# Minibinder mutations against Aliikangiella TusC

The binder covers a surface of the sulfurtransferase complex subunit TusC from Aliikangiella that is formed by a helical stretch, the loop after it and the C-terminal strand. The helical part runs from acidic residues at one end to mostly hydrophobic ones at the other. All structures and effects on binding described here are computed predictions, not laboratory measurements.

Target sequence: MTNEQITTCIIIKSPPFSAIDGKEGIDLALVCAAFDQQVNLIFVEQGIFHLIKSQDSNCIDDKLHDKQLNAIEFYDIDKIYVESESLEKFHLTEKHLLSHVDCLPSSDIKTLCHSANQTVIF

Starting binder: PRDPRYARKLLRVFPVVARLLRRARRRPPGTPIRRVVLQLLRDLLRQLRASGDPDIADEADRIYAEAAQ

Predicted complex (target, then binder):
């Protein structure tokens, strides 16, 4: 198949607020979308905690997290996925997550990454 | 680029790309994120300079110089 649009998978393994840069991965997704790439933003393992609904809090870290997630919505990231096995591992369901994320099994995530032009892991 | 709105969209992401480049320089050469960010920056600069608008080209050069520090 001739690919007329670049497809990029960005896998977020790193939890929020760690020294390992999940925020950097989300920033890359925003840039790729601005270049009109098809972006699959995929949260696995501890990265799924980026998508947990913010609790009522005056914590500055919670406000920075919400600001980054609002940027995701603003730039129309095409696909946001959560690995089903990671939710199960942490005893979470879709109800704990921000809206408009799709759950996929690990096998489907592997298929997405295999078919993409590039995959980057954070 | 043929559409000046596309050039303005690209200019809005320039500070984000510059921030990503600064972070990616702390990683070993050849890592996937470093290659992707450098490719995006090169393509961004090429497209902004090709816009034909000297104000856009000057702004891109200014942001790139700031990011290179």

The binder has 69 residues, and the two helices discussed here are called helix 1 and helix 2. The starting design cannot be placed on the target with confidence. Every mutation is in the binder, and each mutant is built on and compared with the template, the best design up to that point.

1. For the V16Q/R19N/L44F mutant, we'd expect binding on par with the template's. Helix 1 trades a small hydrophobic residue and a positive charge for two amides, while helix 2 gains an aromatic ring. Neither design has a reliable pose, so the tie says little about these positions.

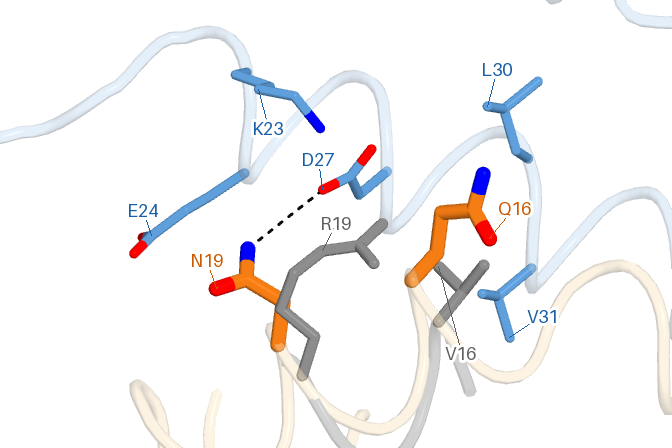
V16Q and R19N near target Glu24, Asp27 and Val31, with old side chains in gray, new ones in orange and target residues in blue, as in all close-ups. In every panel, a dashed line is a polar contact in that particular model; a bond that most other predictions lack is treated as absent in the text.

2. L20V/A24Q/I33L probably impairs binding. It shortens one hydrophobic side chain and adds an amide in helix 1, and reshapes another hydrophobic side chain in helix 2. The placement stays uncertain, so no contact explains the decline.

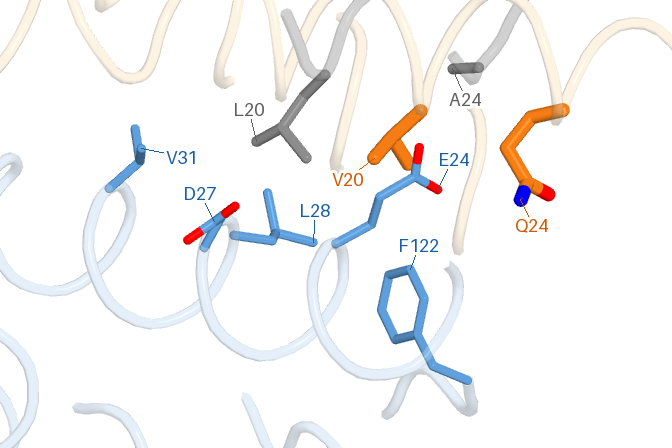
L20V and A24Q with target Glu24, Asp27, Leu28, Val31 and Phe122.

3. With L20R in place, the target is predicted to be engaged worse than by the template. There is still no dependable pose, but this single change suggests that binder position 20 suits leucine better than a long, charged side chain.

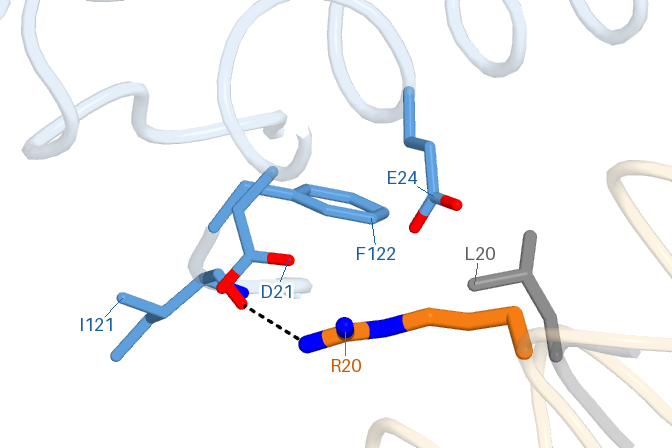
L20R near target Asp21, Glu24, Ile121 and Phe122, with the old binder overlaid on the new pose.

4. For L20Y/L40F, we'd expect weaker binding than the template's. Each helix exchanges a leucine for a bulkier aromatic residue. Without a settled pose, the cost cannot be traced to either ring, and the starting design remains the template.

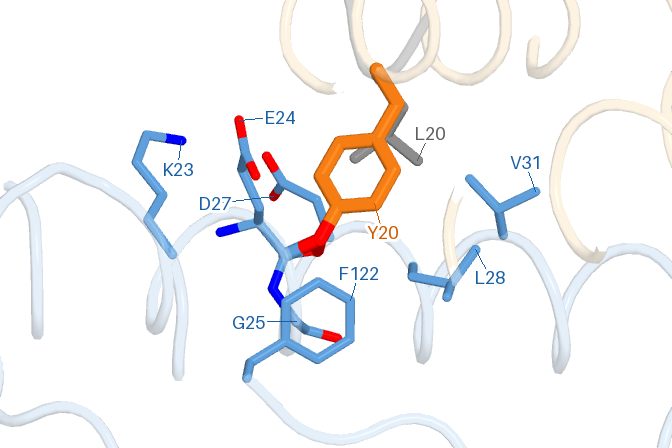
L20Y with target Glu24, Asp27, Leu28, Val31 and Phe122.

5. A24L probably makes no difference to binding. The new leucine in helix 1 finds no consistent contact with the target, so its extra hydrophobic surface appears to go unused. It is not kept.

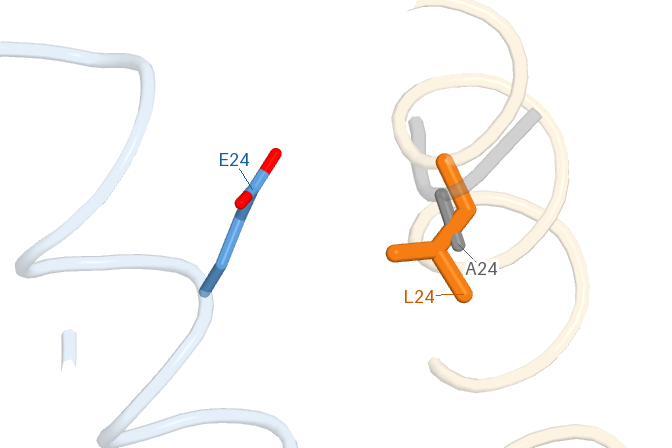
A24L beside target Glu24.

6. With I33R in place, the target is predicted to be engaged better than by the template, and a defined pose emerges. Binder Arg33, in helix 2, packs against target Asp21 and Phe122, forms a salt bridge with Asp21 and hydrogen-bonds to the backbone of target Ile121. Arginine plausibly suits this junction of helix and strand because its long stem can lie against a ring while its charged tip reaches an acid. This mutant becomes the template.

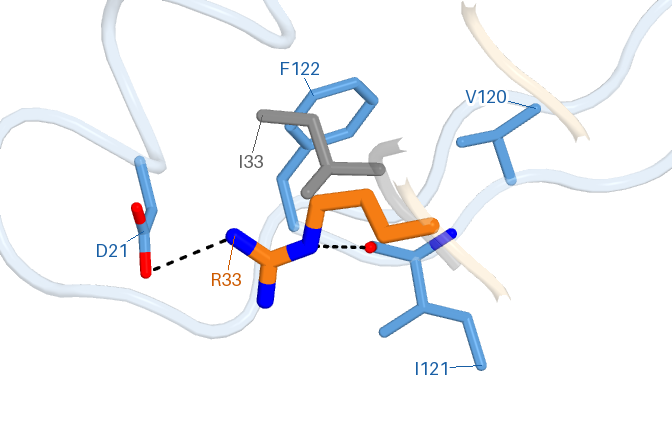
I33R with target Asp21, Val120, Ile121 and Phe122, with the old binder overlaid on the new pose.

7. For L20N, we'd expect binding to be weaker than the template's. Binder Leu20 lies against target Glu24, Asp27, Leu28 and Val31, whereas asparagine only grazes Glu24. Binder Arg33 also loses its hydrogen bond to the target backbone. Leucine's fit against the hydrophobic part of this patch seems to matter, which is consistent with the earlier declines when it is replaced.

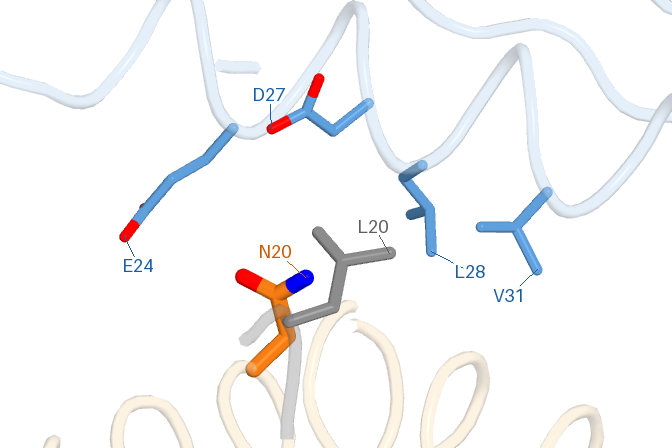
L20N with target Glu24, Asp27, Leu28 and Val31.

8. R12N probably leaves binding unchanged. In helix 1, Arg12 only brushes target Tyr75, and asparagine makes no lasting contact. Binder Val36 gains packing on target Gln118, while binder Arg33 stops packing on target Asp21. Position 12 looks peripheral, and the template stands.

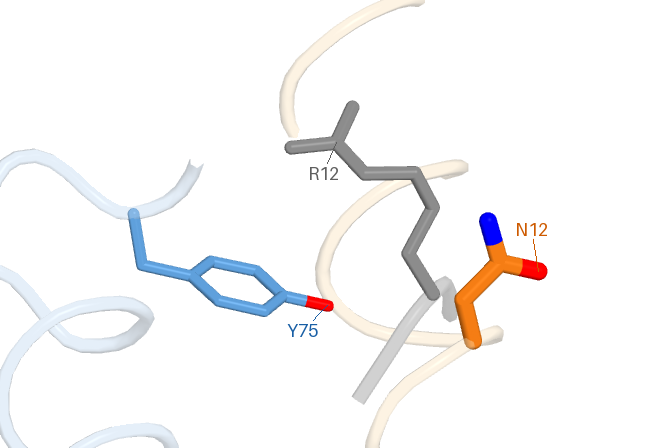
R12N beside target Tyr75.

9. With L20Y/R33N in place, the target is predicted to be engaged far worse than by the template. The pose becomes unreliable, leaving no assurance of binder Leu20's packing on the target helix or Arg33's links to target Asp21, Ile121 and Phe122. Asparagine is short and uncharged, and tyrosine may fit poorly where leucine sat, but their effects cannot be separated.

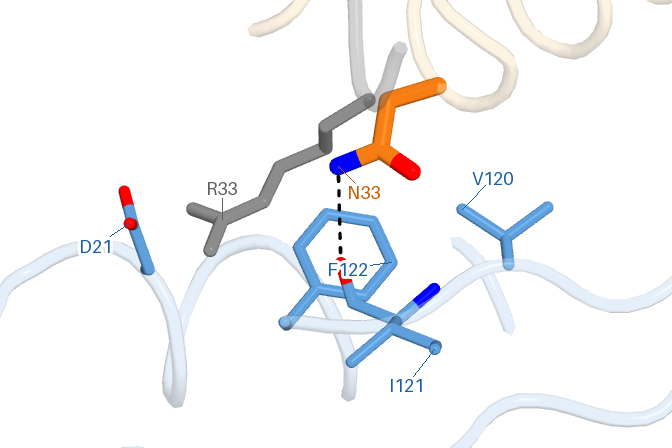
R33N with target Asp21, Val120, Ile121 and Phe122.

10. For V13H/V16T, we'd expect stronger binding than the template's. Both helix 1 residues keep their partners: His13 rests on target Ala34, Phe35 and Tyr75, and Thr16 on target Asp27 and Val31. In helix 2, Val36 gains target Gln118, Leu41 gains target Leu28, Leu40 moves from Leu28 to target Thr8, and Arg33 stops packing on target Asp21. Side chains that offer both packing and polarity may suit these partly polar surroundings, though the contacts do not single out a cause. Both mutations enter the template.

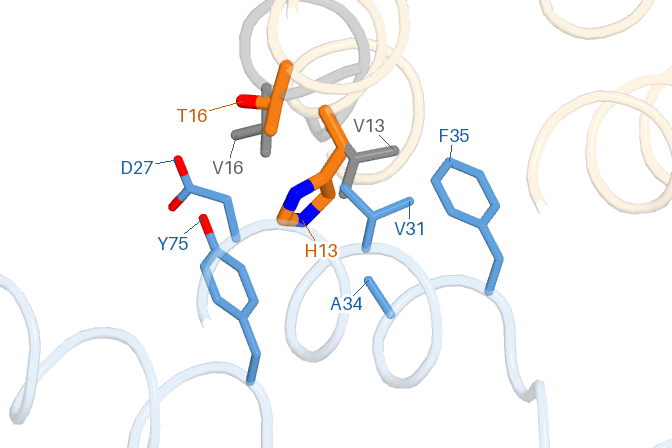
V13H and V16T with target Asp27, Val31, Ala34, Phe35 and Tyr75.

11. R19K/L40D probably impairs binding severely, and the binder no longer has a trustworthy placement. In the template, Arg19 lightly touches target Asp27 and Leu40 packs on target Thr8. Lysine preserves the charge, whereas aspartate puts an acid on a hydrophobic helix face. That makes L40D the likelier cause, although it is not tested alone.

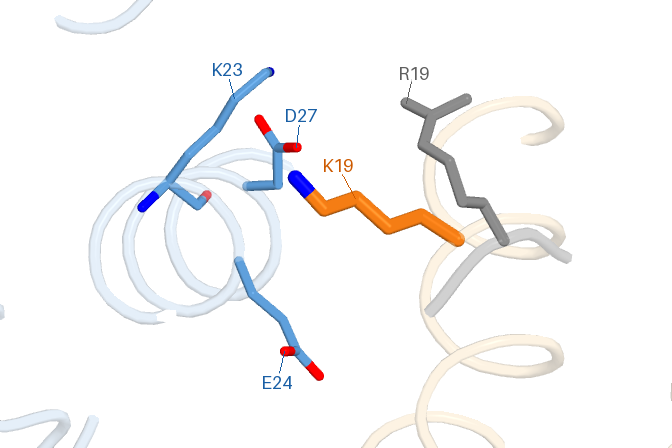
R19K near target Lys23, Glu24 and Asp27, with the mutant overlaid on the earlier design's pose.

12. With R27K/L41A in place, the target is predicted to be engaged as well as by the template. The salt bridge from binder loop residue Arg27 to target Glu24 disappears, as does binder Leu41's packing on target Leu28. Binder Leu40, Leu44 and Leu48 also lose contact with target Thr8, Gln37 and Phe35, respectively. These interactions appear dispensable here, but the mutant offers no gain and is not kept.

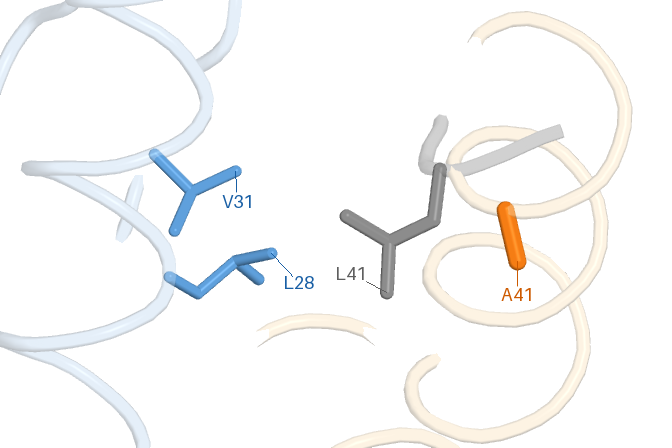
L41A with target Leu28 and Val31.

13. For F14M/R23Q/L40A, we'd expect weaker binding than the template's. Met14 only skims target Phe35, where Phe14 packed. Gln23 still lies against target Glu24 but lacks arginine's salt bridge to it and its contact with target Ile20. Ala40 gives up target Thr8 and just reaches Gln118. Binder Arg33 also loses target Val120, and new packing by binder Val37 on target Phe122 and Leu44 on target Val31 apparently fails to compensate. Any of the three mutations could contribute.

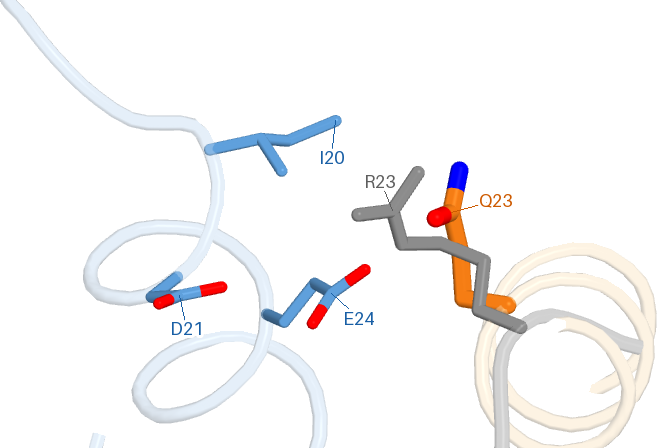
R23Q with target Ile20, Asp21 and Glu24.

14. R33A/L44A probably weakens binding greatly. Ala33 has neither the salt bridge to target Asp21 nor the hydrogen bond to Ile121, and hardly reaches Val120 and Phe122. Ala44 keeps target Phe35 but loses Gln37. The pose shifts: binder Val36 and Leu40 pick up target Leu28 and Phe35, while Leu40, Leu41 and Leu48 lose their previous partners. Given the gain from I33R alone, removing that arginine is likely a large part of the cost.

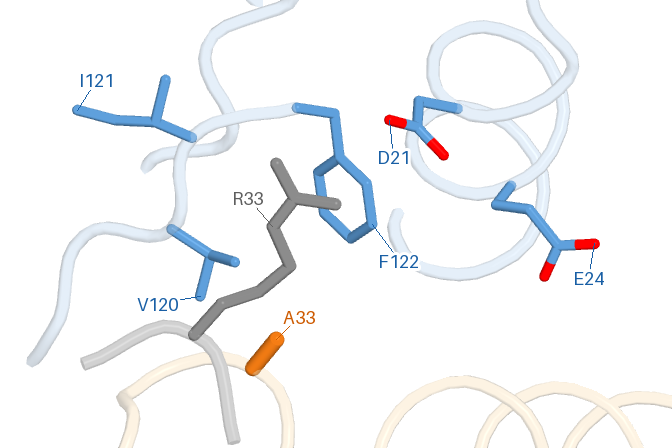
R33A with target Asp21, Glu24, Val120, Ile121 and Phe122.

15. With F14H/R19K/L48M in place, the target is predicted to be engaged far worse than by the template, with no reliable pose. Binder Phe14 and Leu48 both pack on target Phe35 in the template, so changing them together may disrupt the cover over that ring. However, R19K features in this collapse as well as that of mutant 11, so losing the arginine near target Asp27 may be less harmless than it looks.

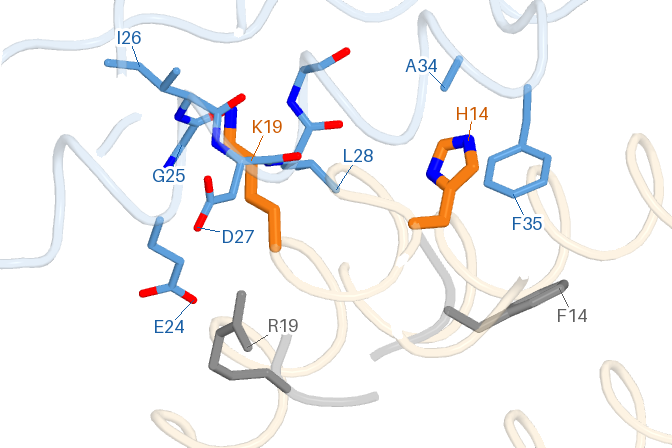
R19K and F14H near target Glu24, Asp27, Leu28, Ala34 and Phe35, with the mutant overlaid on the earlier design's pose.

16. For V17A/D43G, we'd expect stronger binding than the template's. Ala17 retains only a trace of valine's packing on target Val31, and Gly43 brushes target Phe35 where aspartate brushed target Ile6. The gains lie elsewhere: binder Tyr6 hydrogen-bonds to target Asp36, Lys9 packs on target Ala34, and Arg33 adds a salt bridge to target Glu24. Binder Leu40, Leu41 and Leu44 release target Thr8, Leu28 and Gln37. Smaller side chains may let the helices settle differently, and dropping an acid may help against this acidic surface. Both mutations are carried forward.

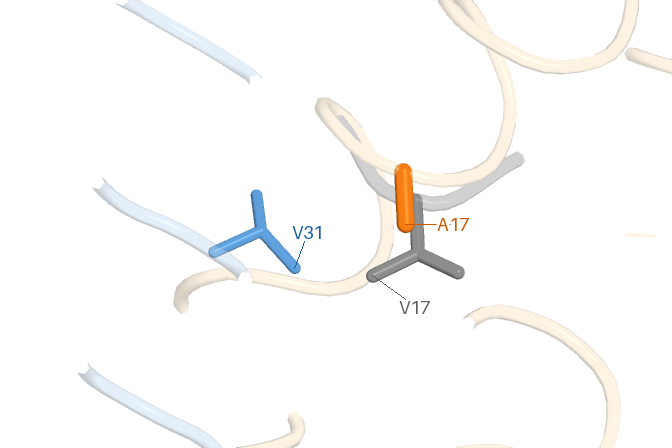
V17A beside target Val31.

17. K9R probably impairs binding. Binder Lys9, in helix 1, packs against target Ala34, but arginine holds no stable contact. Since the charge is unchanged, the difference likely lies in how lysine's slimmer side chain fits there.

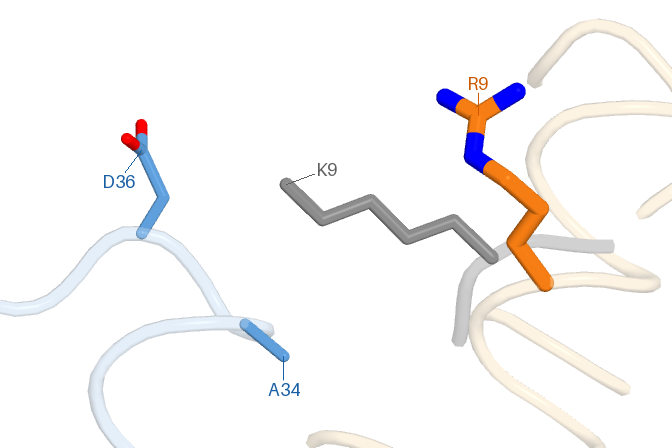
K9R with target Ala34 and Asp36.

18. With K9P/R23V/R33E in place, the target is predicted to be engaged far worse than by the template. Pro9 loses target Ala34, and Val23 packs on target Glu24 and Phe122 without a salt bridge. Glu33 still lies along the target strand and hydrogen-bonds to the Ile121 backbone, but the bridges to target Asp21 and Glu24 are gone. The pose shifts, and binder Arg26 takes over both acids and touches target Ile20, while binder Tyr6, Leu10 and His13 lose their links to target Asp36, Phe35 and Ala34. Charge repulsion and a proline that disturbs helix 1 are both plausible causes.

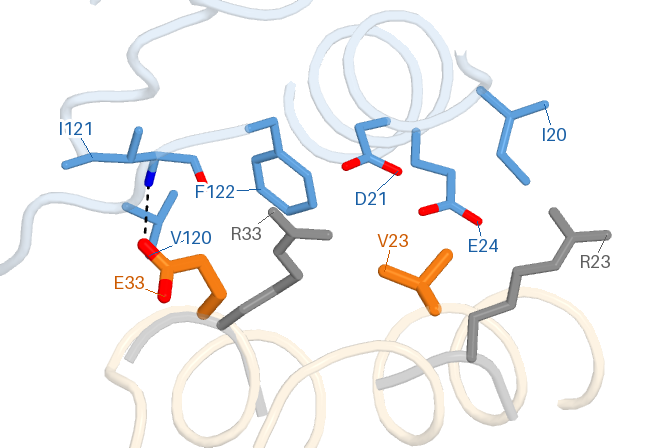
R33E and R23V with target Ile20, Asp21, Glu24, Val120, Ile121 and Phe122.

19. For R2P/Q39G/L44M, we'd expect stronger binding than the template's. Loop position 2 has no regular target contact before or after, and Gly39 gives up only a faint touch on target Gln118. Met44 spans target Val31 and Phe35, where leucine packed on Phe35 alone, and binder Tyr6 now packs against target Asp36. Methionine's flexible reach is an appealing explanation, though it is not isolated. All three mutations are kept.

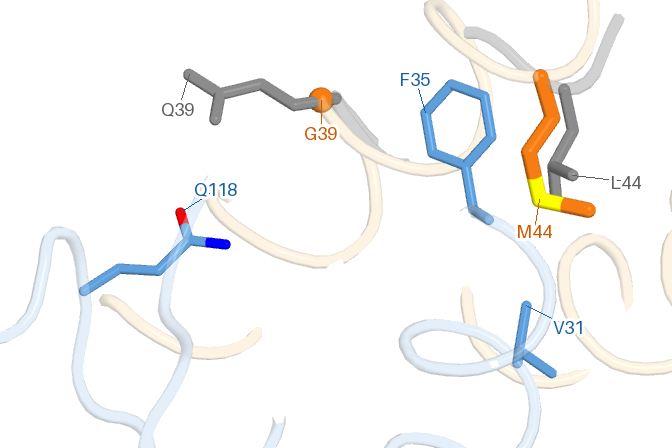
L44M and Q39G with target Val31, Phe35 and Gln118.

Mutant 19 is the best design overall, carrying R2P/V13H/V16T/V17A/I33R/Q39G/D43G/L44M. It has a confidently modelled interface and is predicted to bind far better than the starting design.

Final binder: PPDPRYARKLLRHFPTAARLLRRARRRPPGTPRRRVVLGLLRGMLRQLRASGDPDIADEADRIYAEAAQ

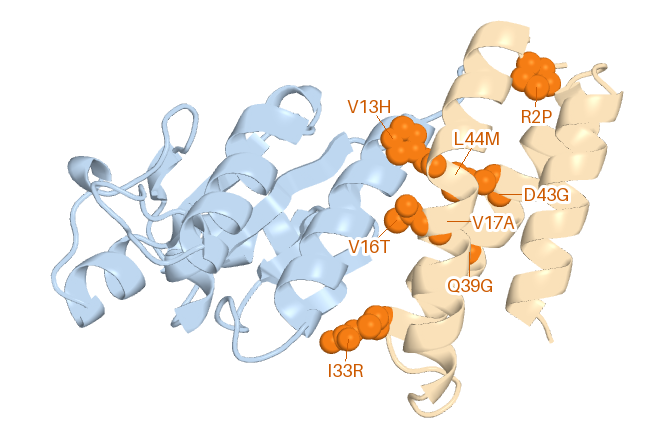
The final complex, with the target in pale blue, the binder in pale orange and side chains that differ from the start as orange spheres.

The predictions favor positive charge at the acidic end of the site. Binder Arg33 has the clearest support, pairing with target Asp21 and Glu24 while lying against Val120 and Phe122 and hydrogen-bonding to the Ile121 backbone. Binder Arg23 and Arg19 add salt bridges to target Glu24 and Asp27, although neither is tested alone.

Along the target helix, they favor aliphatic packing: binder Leu20 against target Glu24, Asp27 and Leu28, and binder Leu40 and Met44 over target Val31 and Phe35. In the final model, binder Val37 adds cover on target Leu28, Val36 on the strand, and Leu10 and Gln47 on Phe35. Partly polar side chains fit alongside, with binder His13 and Thr16 on target Val31, Lys9 on target Ala34 and Tyr6 on target Asp36. Small residues are accommodated at binder positions 17, 39 and 43.

The predictions argue against arginine or asparagine at binder position 20 and arginine at position 9. With less certainty, because the evidence comes from combined mutations, they also disfavor a short or acidic residue at 33, an acid or alanine at 40, tyrosine at 20, proline at 9, and replacing Phe14, Arg19 or Arg23.